An arginine lay on a strand of the target, the Co2+/Mg2+ efflux protein ApaG from Alteromonadaceae, with two acidic side chains of a nanobody paired against it. That nanobody, 124 residues long, was our starting binder.

The target's sequence was: MQTTSDIVIEVNTQFIGQHTGDNVIRYAFTYHITMTNIGLEPLQLRNRYWLITDGNGDTQEVSGAGVVGEEPVIAPDESFEYRSGAVLDTPVGTMQGHYEFEFKDGTLFKAPINVFSLAVANALN

The nanobody began as: QVQLVESGGGLVQAGDSLTLSCAASGRTLFVNIMGWFRQHPGKEREFVASITVFDDKTYYADSVKGRFTISRDDVKNMVYLQMNSLKPEDTAVYYCAATEQERDPDDPDDFDYWGQGTQVTVSS

Predicted starting complex, target first:
């Protein structure tokens, strides 16, 4: 369930594989983000923050301007989407965070992303 | 444990073209962004171009925009840098780089894996 805001954020994740290296196994996931502006004004993506937590409780933080080098302006009823990836040292973990958007008048707000899971899909076969 | 091997460097004259190649091997399914950086003698590495693996979005330094083109071949695990209209100031060691996380595509401190570099020398 997504939180209510002028931006609706949808997240889809997929396990894409694992690799056993020197004494470690690492697990690769993709996440696909769709941001839809359901408000009445254009909004510009300014900042992002991710907290990534593995099954051992170890964390990684990702922050910066925009997403992958872009600060898109999302007009009313339009969407912006992108795909990216995360690597965990465990077969399960979580991501959570927020995006920061700017109204035309310069007012900023945070659009939180509720925690979601990254999990090895083939564990259910 | 991604291994990157650059090739295609050499000595050329100003105005020439050159294509750099980067072969990626190992745990390539973890790669999120691949790119090219360069290092002039006595300087820090600087961004040249990068490409996102999942969306194929491309980014260029202002100094190369319009002259250089980054592309990749997913089947061969290759990334290419087509360099046109080369100038003496493009003389540098060029490094292929990759990262596994959602990072800034133009910051060398955000890249986890690096090749050993290939020399490009542009004579006037």
């Amino acid at each position: 369930m997504q939180t209510t805001s002028d931006i609706v954020i949808e997240v889809n994740t997929q396990f894409i594989g694992q690799h056993t290296g020197d004494n470690v196994i690492r697990y690769a996931f993709t996440y696909h983000i769709t941001m839809t502006n359901i408000g009445l004004e254009p909004l510009q993506l300014r900042n992002r923050y991710w907290l990534i937590t593995d099954g051992n409780g170890d964390t990684q933080e990702v922050s910066g301007a925009g997403v992958v080098g872009e600060e898109p302006v999302i007009a009313p009823d339009e969407s912006f989407e992108y795909r990216s990836g995360a690597v965990l040292d465990t077969p399960v973990g979580t991501m959570q965070g927020h995006y920061e958007f700017e109204f035309k008048d310069g007012t900023l707000f945070k659009a939180p992303i509720n925690v979601f899971s990254l999990a090895v899909a083939n564990a259910l076969n | 444990q991604v291994q990157l091997v650059e090739s295609g460097g050499g000595l050329v004259q100003a105005g020439d073209s050159l294509t750099l190649s980067c072969a990626a091997s190992g745990r390539t399914l973890f790669v999120n962004i691949m790119g090219w950086f360069r290092q002039h003698p006595g300087k820090e590495r600087e961004f040249v171009a990068s490409i996102t693996v999942f969306d194929d979005k491309t980014y260029y330094a202002d100094s190369v925009k319009g002259r250089f083109t980054i592309s990749r071949d997913d089947v061969k695990n290759m990334v290419y840098l087509q360099m046109n209209s080369l100038k003496p100031e493009d003389t540098a060691v060029y490094y292929c780089a990759a990262t596994e996380q959602e990072r800034d595509p133009d910051d060398p401190d955000d890249f986890d894996y690096w090749g050993q570099g290939t020399q490009v020398t542009v004579s006037s």

Every structure and every effect on binding here was a computational prediction, and none was measured. Numbering runs sequentially along each chain, without an antibody scheme.

The arginine was the target's Arg48, and its partners were Glu102 and Asp104 in the binder's CDR3. CDR1 lay over target His19 and Ala28, while CDR2 reached from the strand around target Arg83 to the loop bearing Glu70.

In the first round, arginine in place of the binder's Lys57 improved predicted binding. This CDR2 lysine had formed a salt bridge with target Glu70. Arginine kept the bridge, rested against Val68 and Phe80, and hydrogen-bonded to the backbone of Glu81, probably helped by its broader charged tip. The variant became the parent sequence, the best design so far and the base for further substitutions.

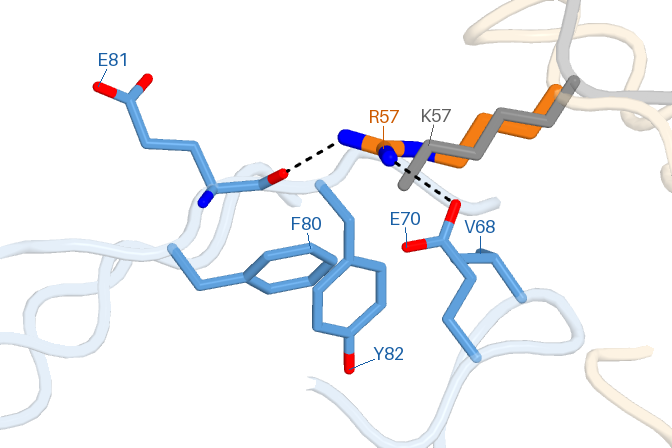
Arginine (new, orange) in place of Lys57 (old, gray), with target Val68, Glu70, Phe80 and Glu81 in blue. Here and below, any dashes link polar atoms that lie close in one sampled model; a bond that most other predictions lack is treated as absent in the text.

With glutamine in place of Arg27 and glutamate in place of Asp55, the nanobody was predicted to be a superior binder. In CDR1, glutamine removed a positive charge near target Arg26 and added a hydrogen bond to His19. In CDR2, glutamate preserved aspartate's contacts with target Tyr82 and Arg83. Relief of repulsion was a plausible cause, but the substitutions came together, so neither could take the credit. Both were carried forward.

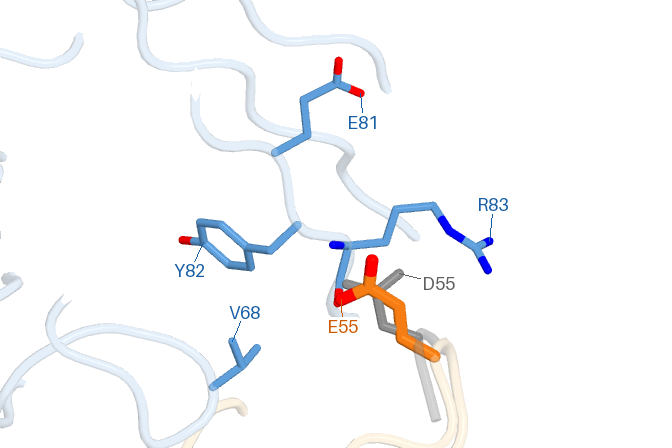
Glutamate in place of Asp55, beside target Tyr82 and Arg83.

With that parent sequence as the baseline, phenylalanine in place of Glu102 lowered computed affinity. The glutamate had hydrogen-bonded to target Tyr31 and Trp50 and paired with Arg48. The nonpolar ring could do none of this and only leaned on Val68. The binder's Asn32, Gln101 and Asp104 also lost polar contacts, and glutamate stayed.

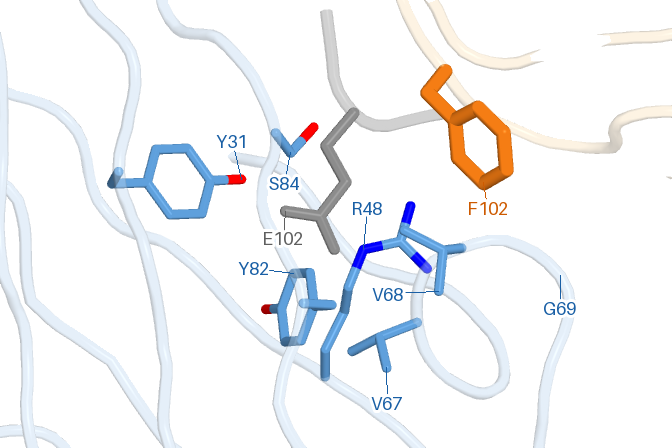
Phenylalanine in place of Glu102, with target Tyr31, Arg48 and Val68.

For lysine in place of Arg57, the modelled effect on binding was unfavorable. The salt bridge to target Glu70 survived, but this position no longer touched Val68, suggesting again that arginine offered more than charge. Arginine was retained.

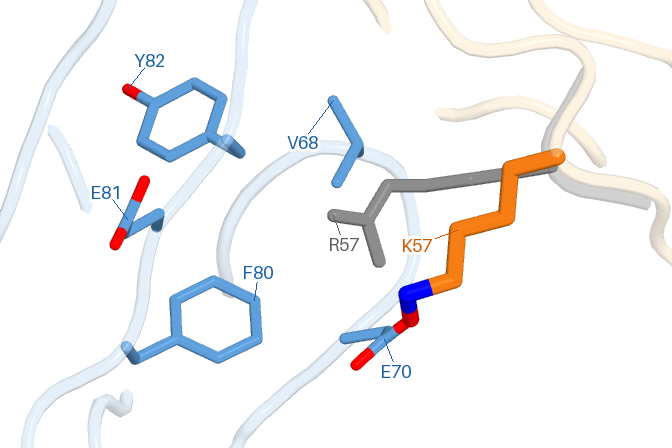
Lysine in place of Arg57, near target Val68 and Glu70.

Threonine in place of Gln101, together with tyrosine in place of Asp104, weakened predicted binding. These CDR3 positions gave up a hydrogen bond to target Gln60 and a salt bridge to Arg48, and the binder's Glu102 lost its bond to target Trp50. Tyrosine found the backbone of target Ala65, apparently too little compensation. The blame could not be divided, and neither substitution was kept.

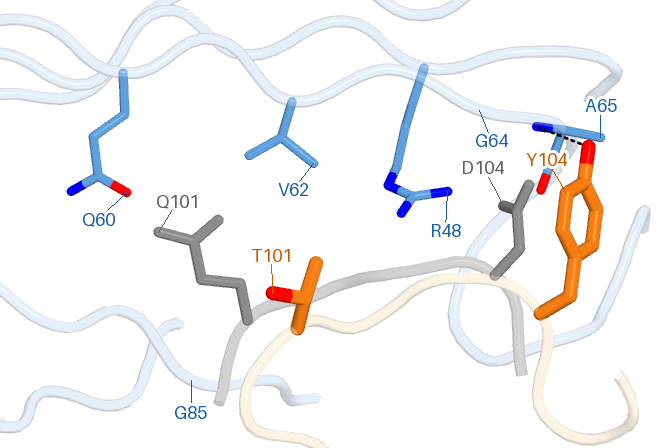
Threonine and tyrosine in place of Gln101 and Asp104, with target Arg48, Gln60 and Ala65.

With serine in place of Phe54, the nanobody was expected to be an inferior binder. The CDR2 ring had covered target Ile16, Thr30, Ser84 and Gly85, whereas serine merely grazed Arg83. It was presumably too small to bury that patch, and the parent sequence stood.

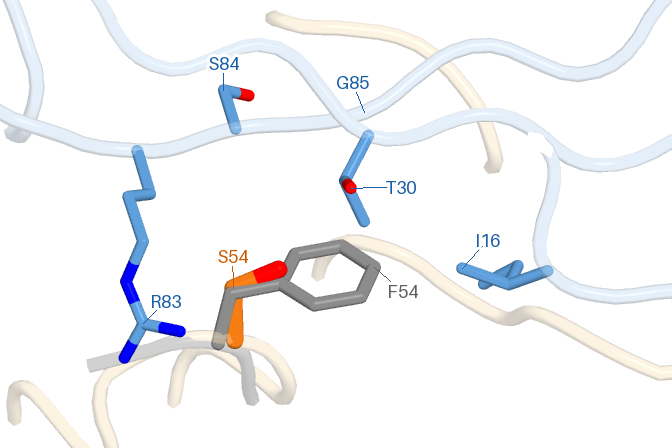
Serine in place of Phe54, facing target Ile16, Thr30 and Arg83.

Against the parent sequence, tyrosine in place of Glu102 lowered computed affinity sharply. Tyrosine hydrogen-bonded to the backbone of target Val68 and Gly69, but the bonds to Tyr31 and Trp50 disappeared, as did both salt bridges to Arg48. Bonds to the loop seemed a poor exchange for that network, and the substitution was dropped.

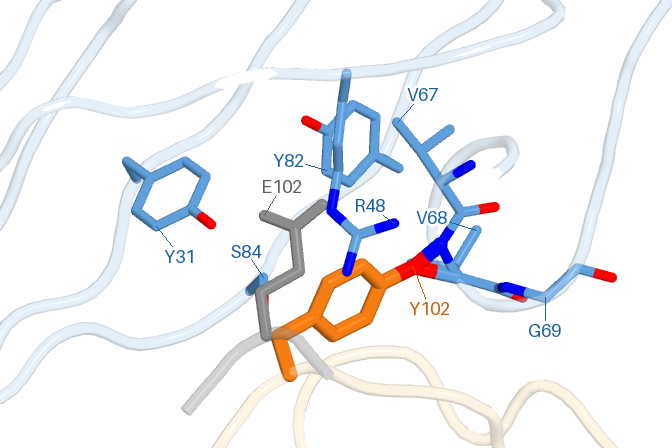
Tyrosine in place of Glu102, with target Tyr31, Arg48, Val68 and Gly69.

For serine in place of Pro105, the predicted effect on binding was strongly unfavorable. This CDR3 proline had only brushed target Gly69, and the variant could not be placed reliably on the target, so contacts offered no explanation. Proline restricts the backbone and may have held the loop in shape. It stayed.

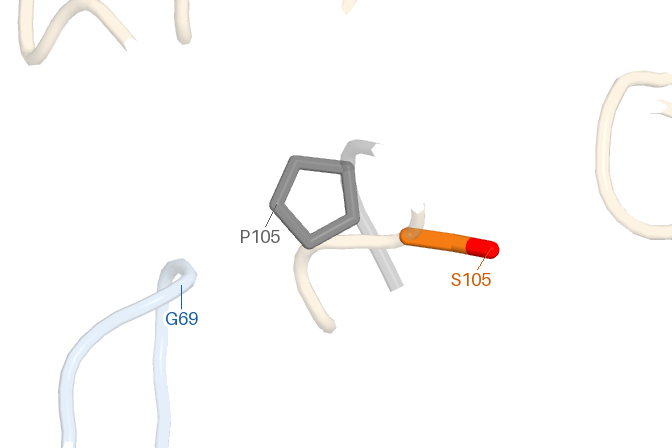
Serine in place of Pro105, overlaid on the parent's pose near target Gly69.

In the ninth round, tyrosine in place of Phe54 had essentially no effect on modelled binding. It covered the same target patch, though a backbone hydrogen bond to Arg83 was lost. The ring appeared to be what mattered, with the hydroxyl merely tolerated. The parent sequence kept phenylalanine.

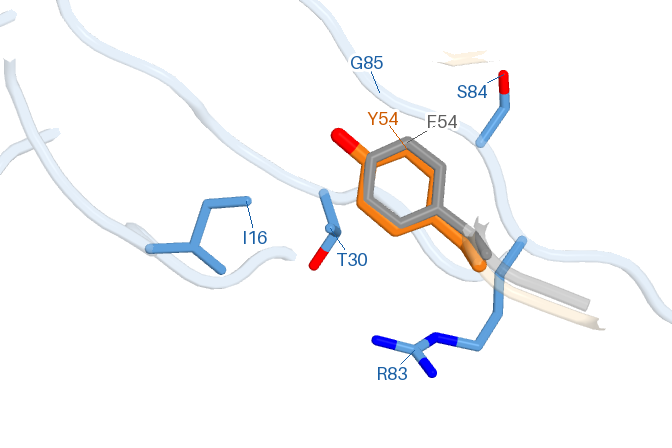
Tyrosine in place of Phe54, with target Ile16, Thr30, Ser84 and Gly85.

With leucine in place of Phe30 and tyrosine in place of Arg57, the nanobody was predicted to be a far inferior binder. In CDR1, phenylalanine had lain against target Gln18, His19 and Ala28, while leucine met Arg26 and Val87 instead. Tyrosine still touched target Val68 but had no charge to pair with Glu70. Either change could have been responsible, and both were discarded.

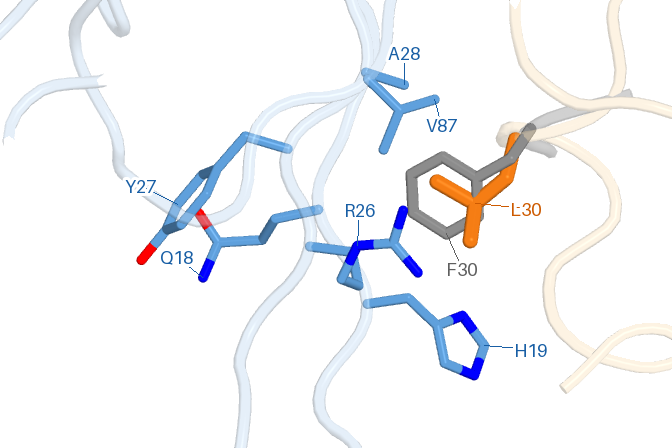
Leucine in place of Phe30, among target His19, Arg26, Ala28 and Val87.

Relative to the parent sequence, aspartate in place of Gln27 kept computed affinity near baseline. It preserved the hydrogen bond to target His19 and added a salt bridge to Arg26. Pairing charges means stripping water from them, a cost that may have cancelled the gain. Glutamine remained.

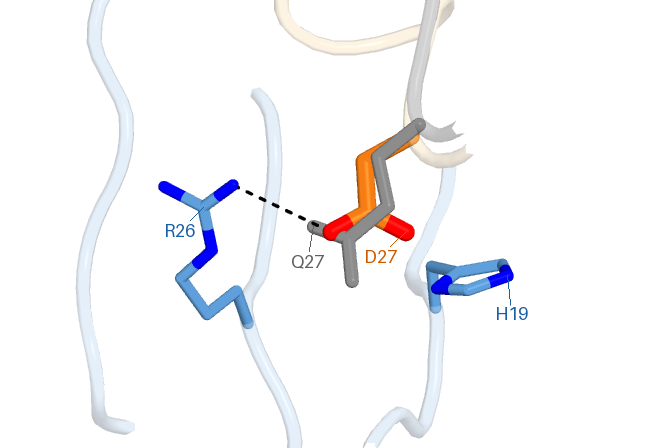
Aspartate in place of Gln27, beside target His19 and Arg26.

For arginine in place of Tyr59, the modelled effect on binding was favorable. This CDR2 position moved its hydrogen bond from the backbone of target Val68 to that of Gly69, and the binder's Thr52 settled against target Val68. A positive side chain may also have suited a loop carrying Glu70, although it formed no salt bridge. This became the parent sequence.

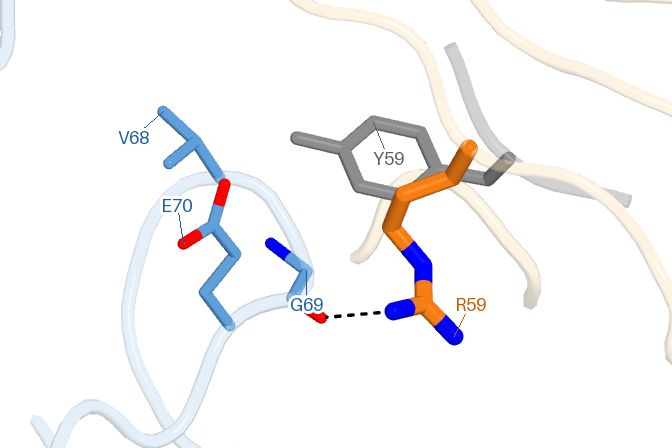
Arginine in place of Tyr59, by target Val68, Gly69 and Glu70.

Valine in place of Thr99 improved predicted binding. Neither residue at this CDR3 position made lasting contact with the target, so contacts did not explain the gain. Exchanging a hydroxyl for a methyl might have steadied the loop from within. Valine joined the parent sequence.

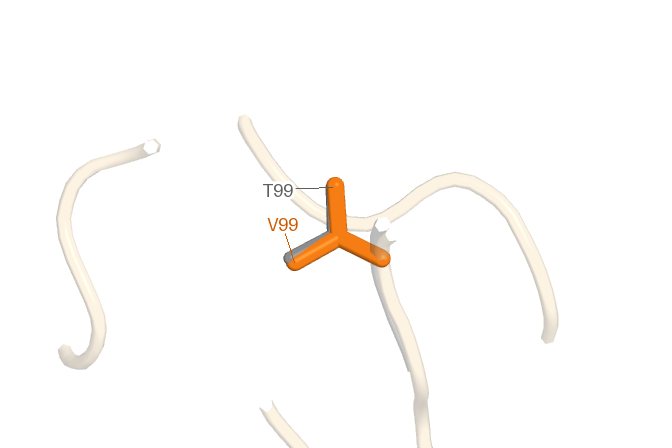
Valine in place of Thr99, with no target residue near enough to draw.

With tyrosine in place of Arg59, the nanobody was expected to be a much poorer binder. The hydrogen bond returned from the backbone of target Gly69 to that of Val68, and tyrosine touched both residues. So modest a shift hardly explained the size of the loss, but its direction agreed with the twelfth round. Arginine stayed.

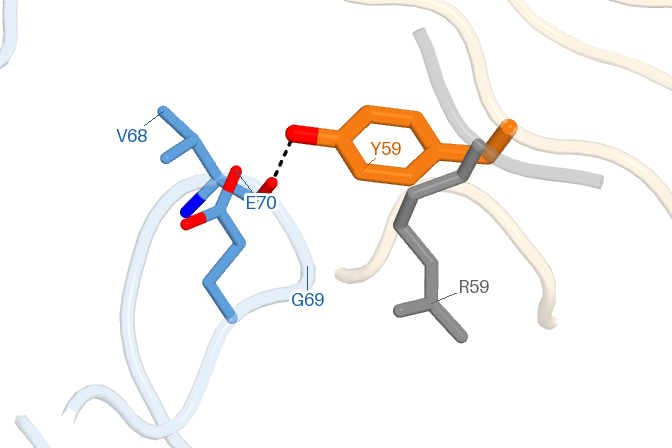
Tyrosine in place of Arg59, by target Val68, Gly69 and Glu70.

Compared with the parent sequence, aspartate in place of Glu102 left computed affinity about level. The shorter acid lost the salt bridge to target Arg48 and the hydrogen bonds to Trp50 and Tyr82, but held Tyr31 and gained a bond to Ser84. Fitting this polar pocket therefore seemed more important than that particular bridge. Glutamate was retained.

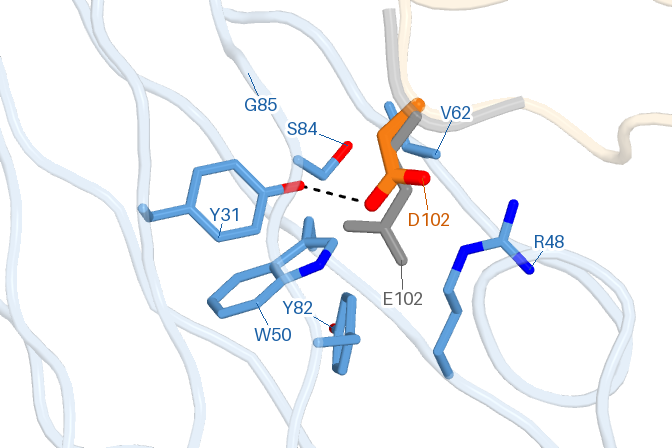
Aspartate in place of Glu102, among target Tyr31, Arg48, Trp50, Tyr82 and Ser84.

For asparagine in place of Phe54 with phenylalanine in place of Arg57, the predicted effect on binding was strongly unfavorable. Asparagine touched only target Arg83, abandoning the ring's patch. Phenylalanine nestled among target Val68, Glu70, Phe80 and Tyr82, without arginine's salt bridge or hydrogen bond. The binder's Leu29 and Phe30 lost contacts too. The two effects could not be separated, and neither substitution was kept.

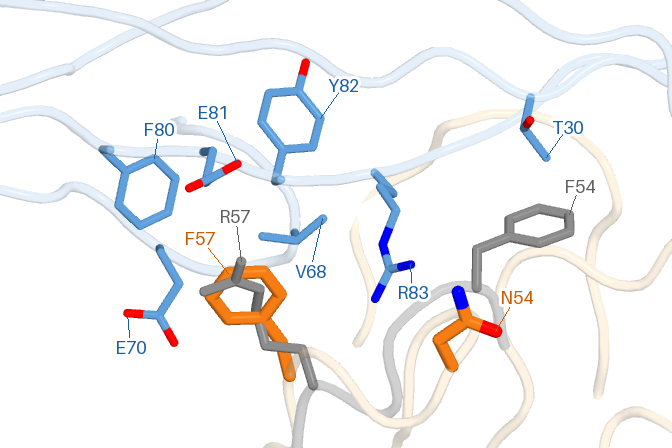
Asparagine and phenylalanine in place of Phe54 and Arg57, with target Thr30, Glu70, Phe80 and Arg83.

The best design overall thus came from the thirteenth round and carried Gln27, Glu55, Arg57, Arg59 and Val99. Its interface was modelled with confidence, and it was predicted to bind far better than the starting nanobody.

Its sequence was: QVQLVESGGGLVQAGDSLTLSCAASGQTLFVNIMGWFRQHPGKEREFVASITVFEDRTRYADSVKGRFTISRDDVKNMVYLQMNSLKPEDTAVYYCAAVEQERDPDDPDDFDYWGQGTQVTVSS

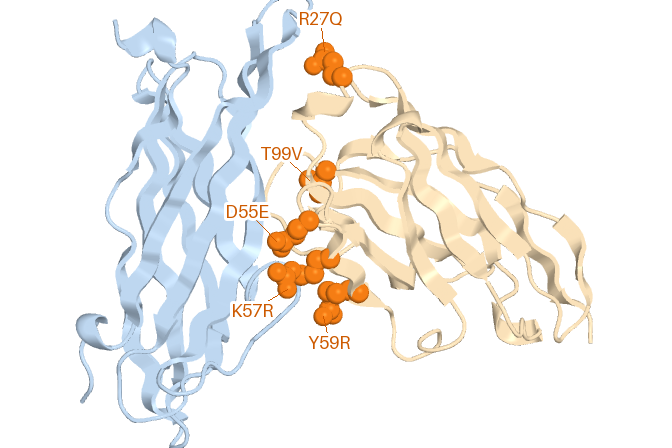
The whole final complex, with the target pale blue, the binder pale orange and the substituted side chains as orange spheres.

So what did this target want from a binder? In CDR2, the predictions favored an aromatic ring at 54 over target Ile16 and Thr30, arginine at 57 to reach both Val68 and Glu70, and arginine at 59 against the Gly69 backbone. In CDR3, they favored an acid of either length at 102, bonded to target Tyr31, along with valine at 99 and proline at 105, despite those two making little or no contact. In CDR1, glutamine and aspartate served about equally at 27, near target Arg26. Support for the binder's Phe30, Glu55, Gln101 and Asp104 came only from paired substitutions.

The predictions argued against a small polar residue at 54, lysine at 57, tyrosine at 59, serine at 105, and an aromatic ring at 102, where the target offered polar partners.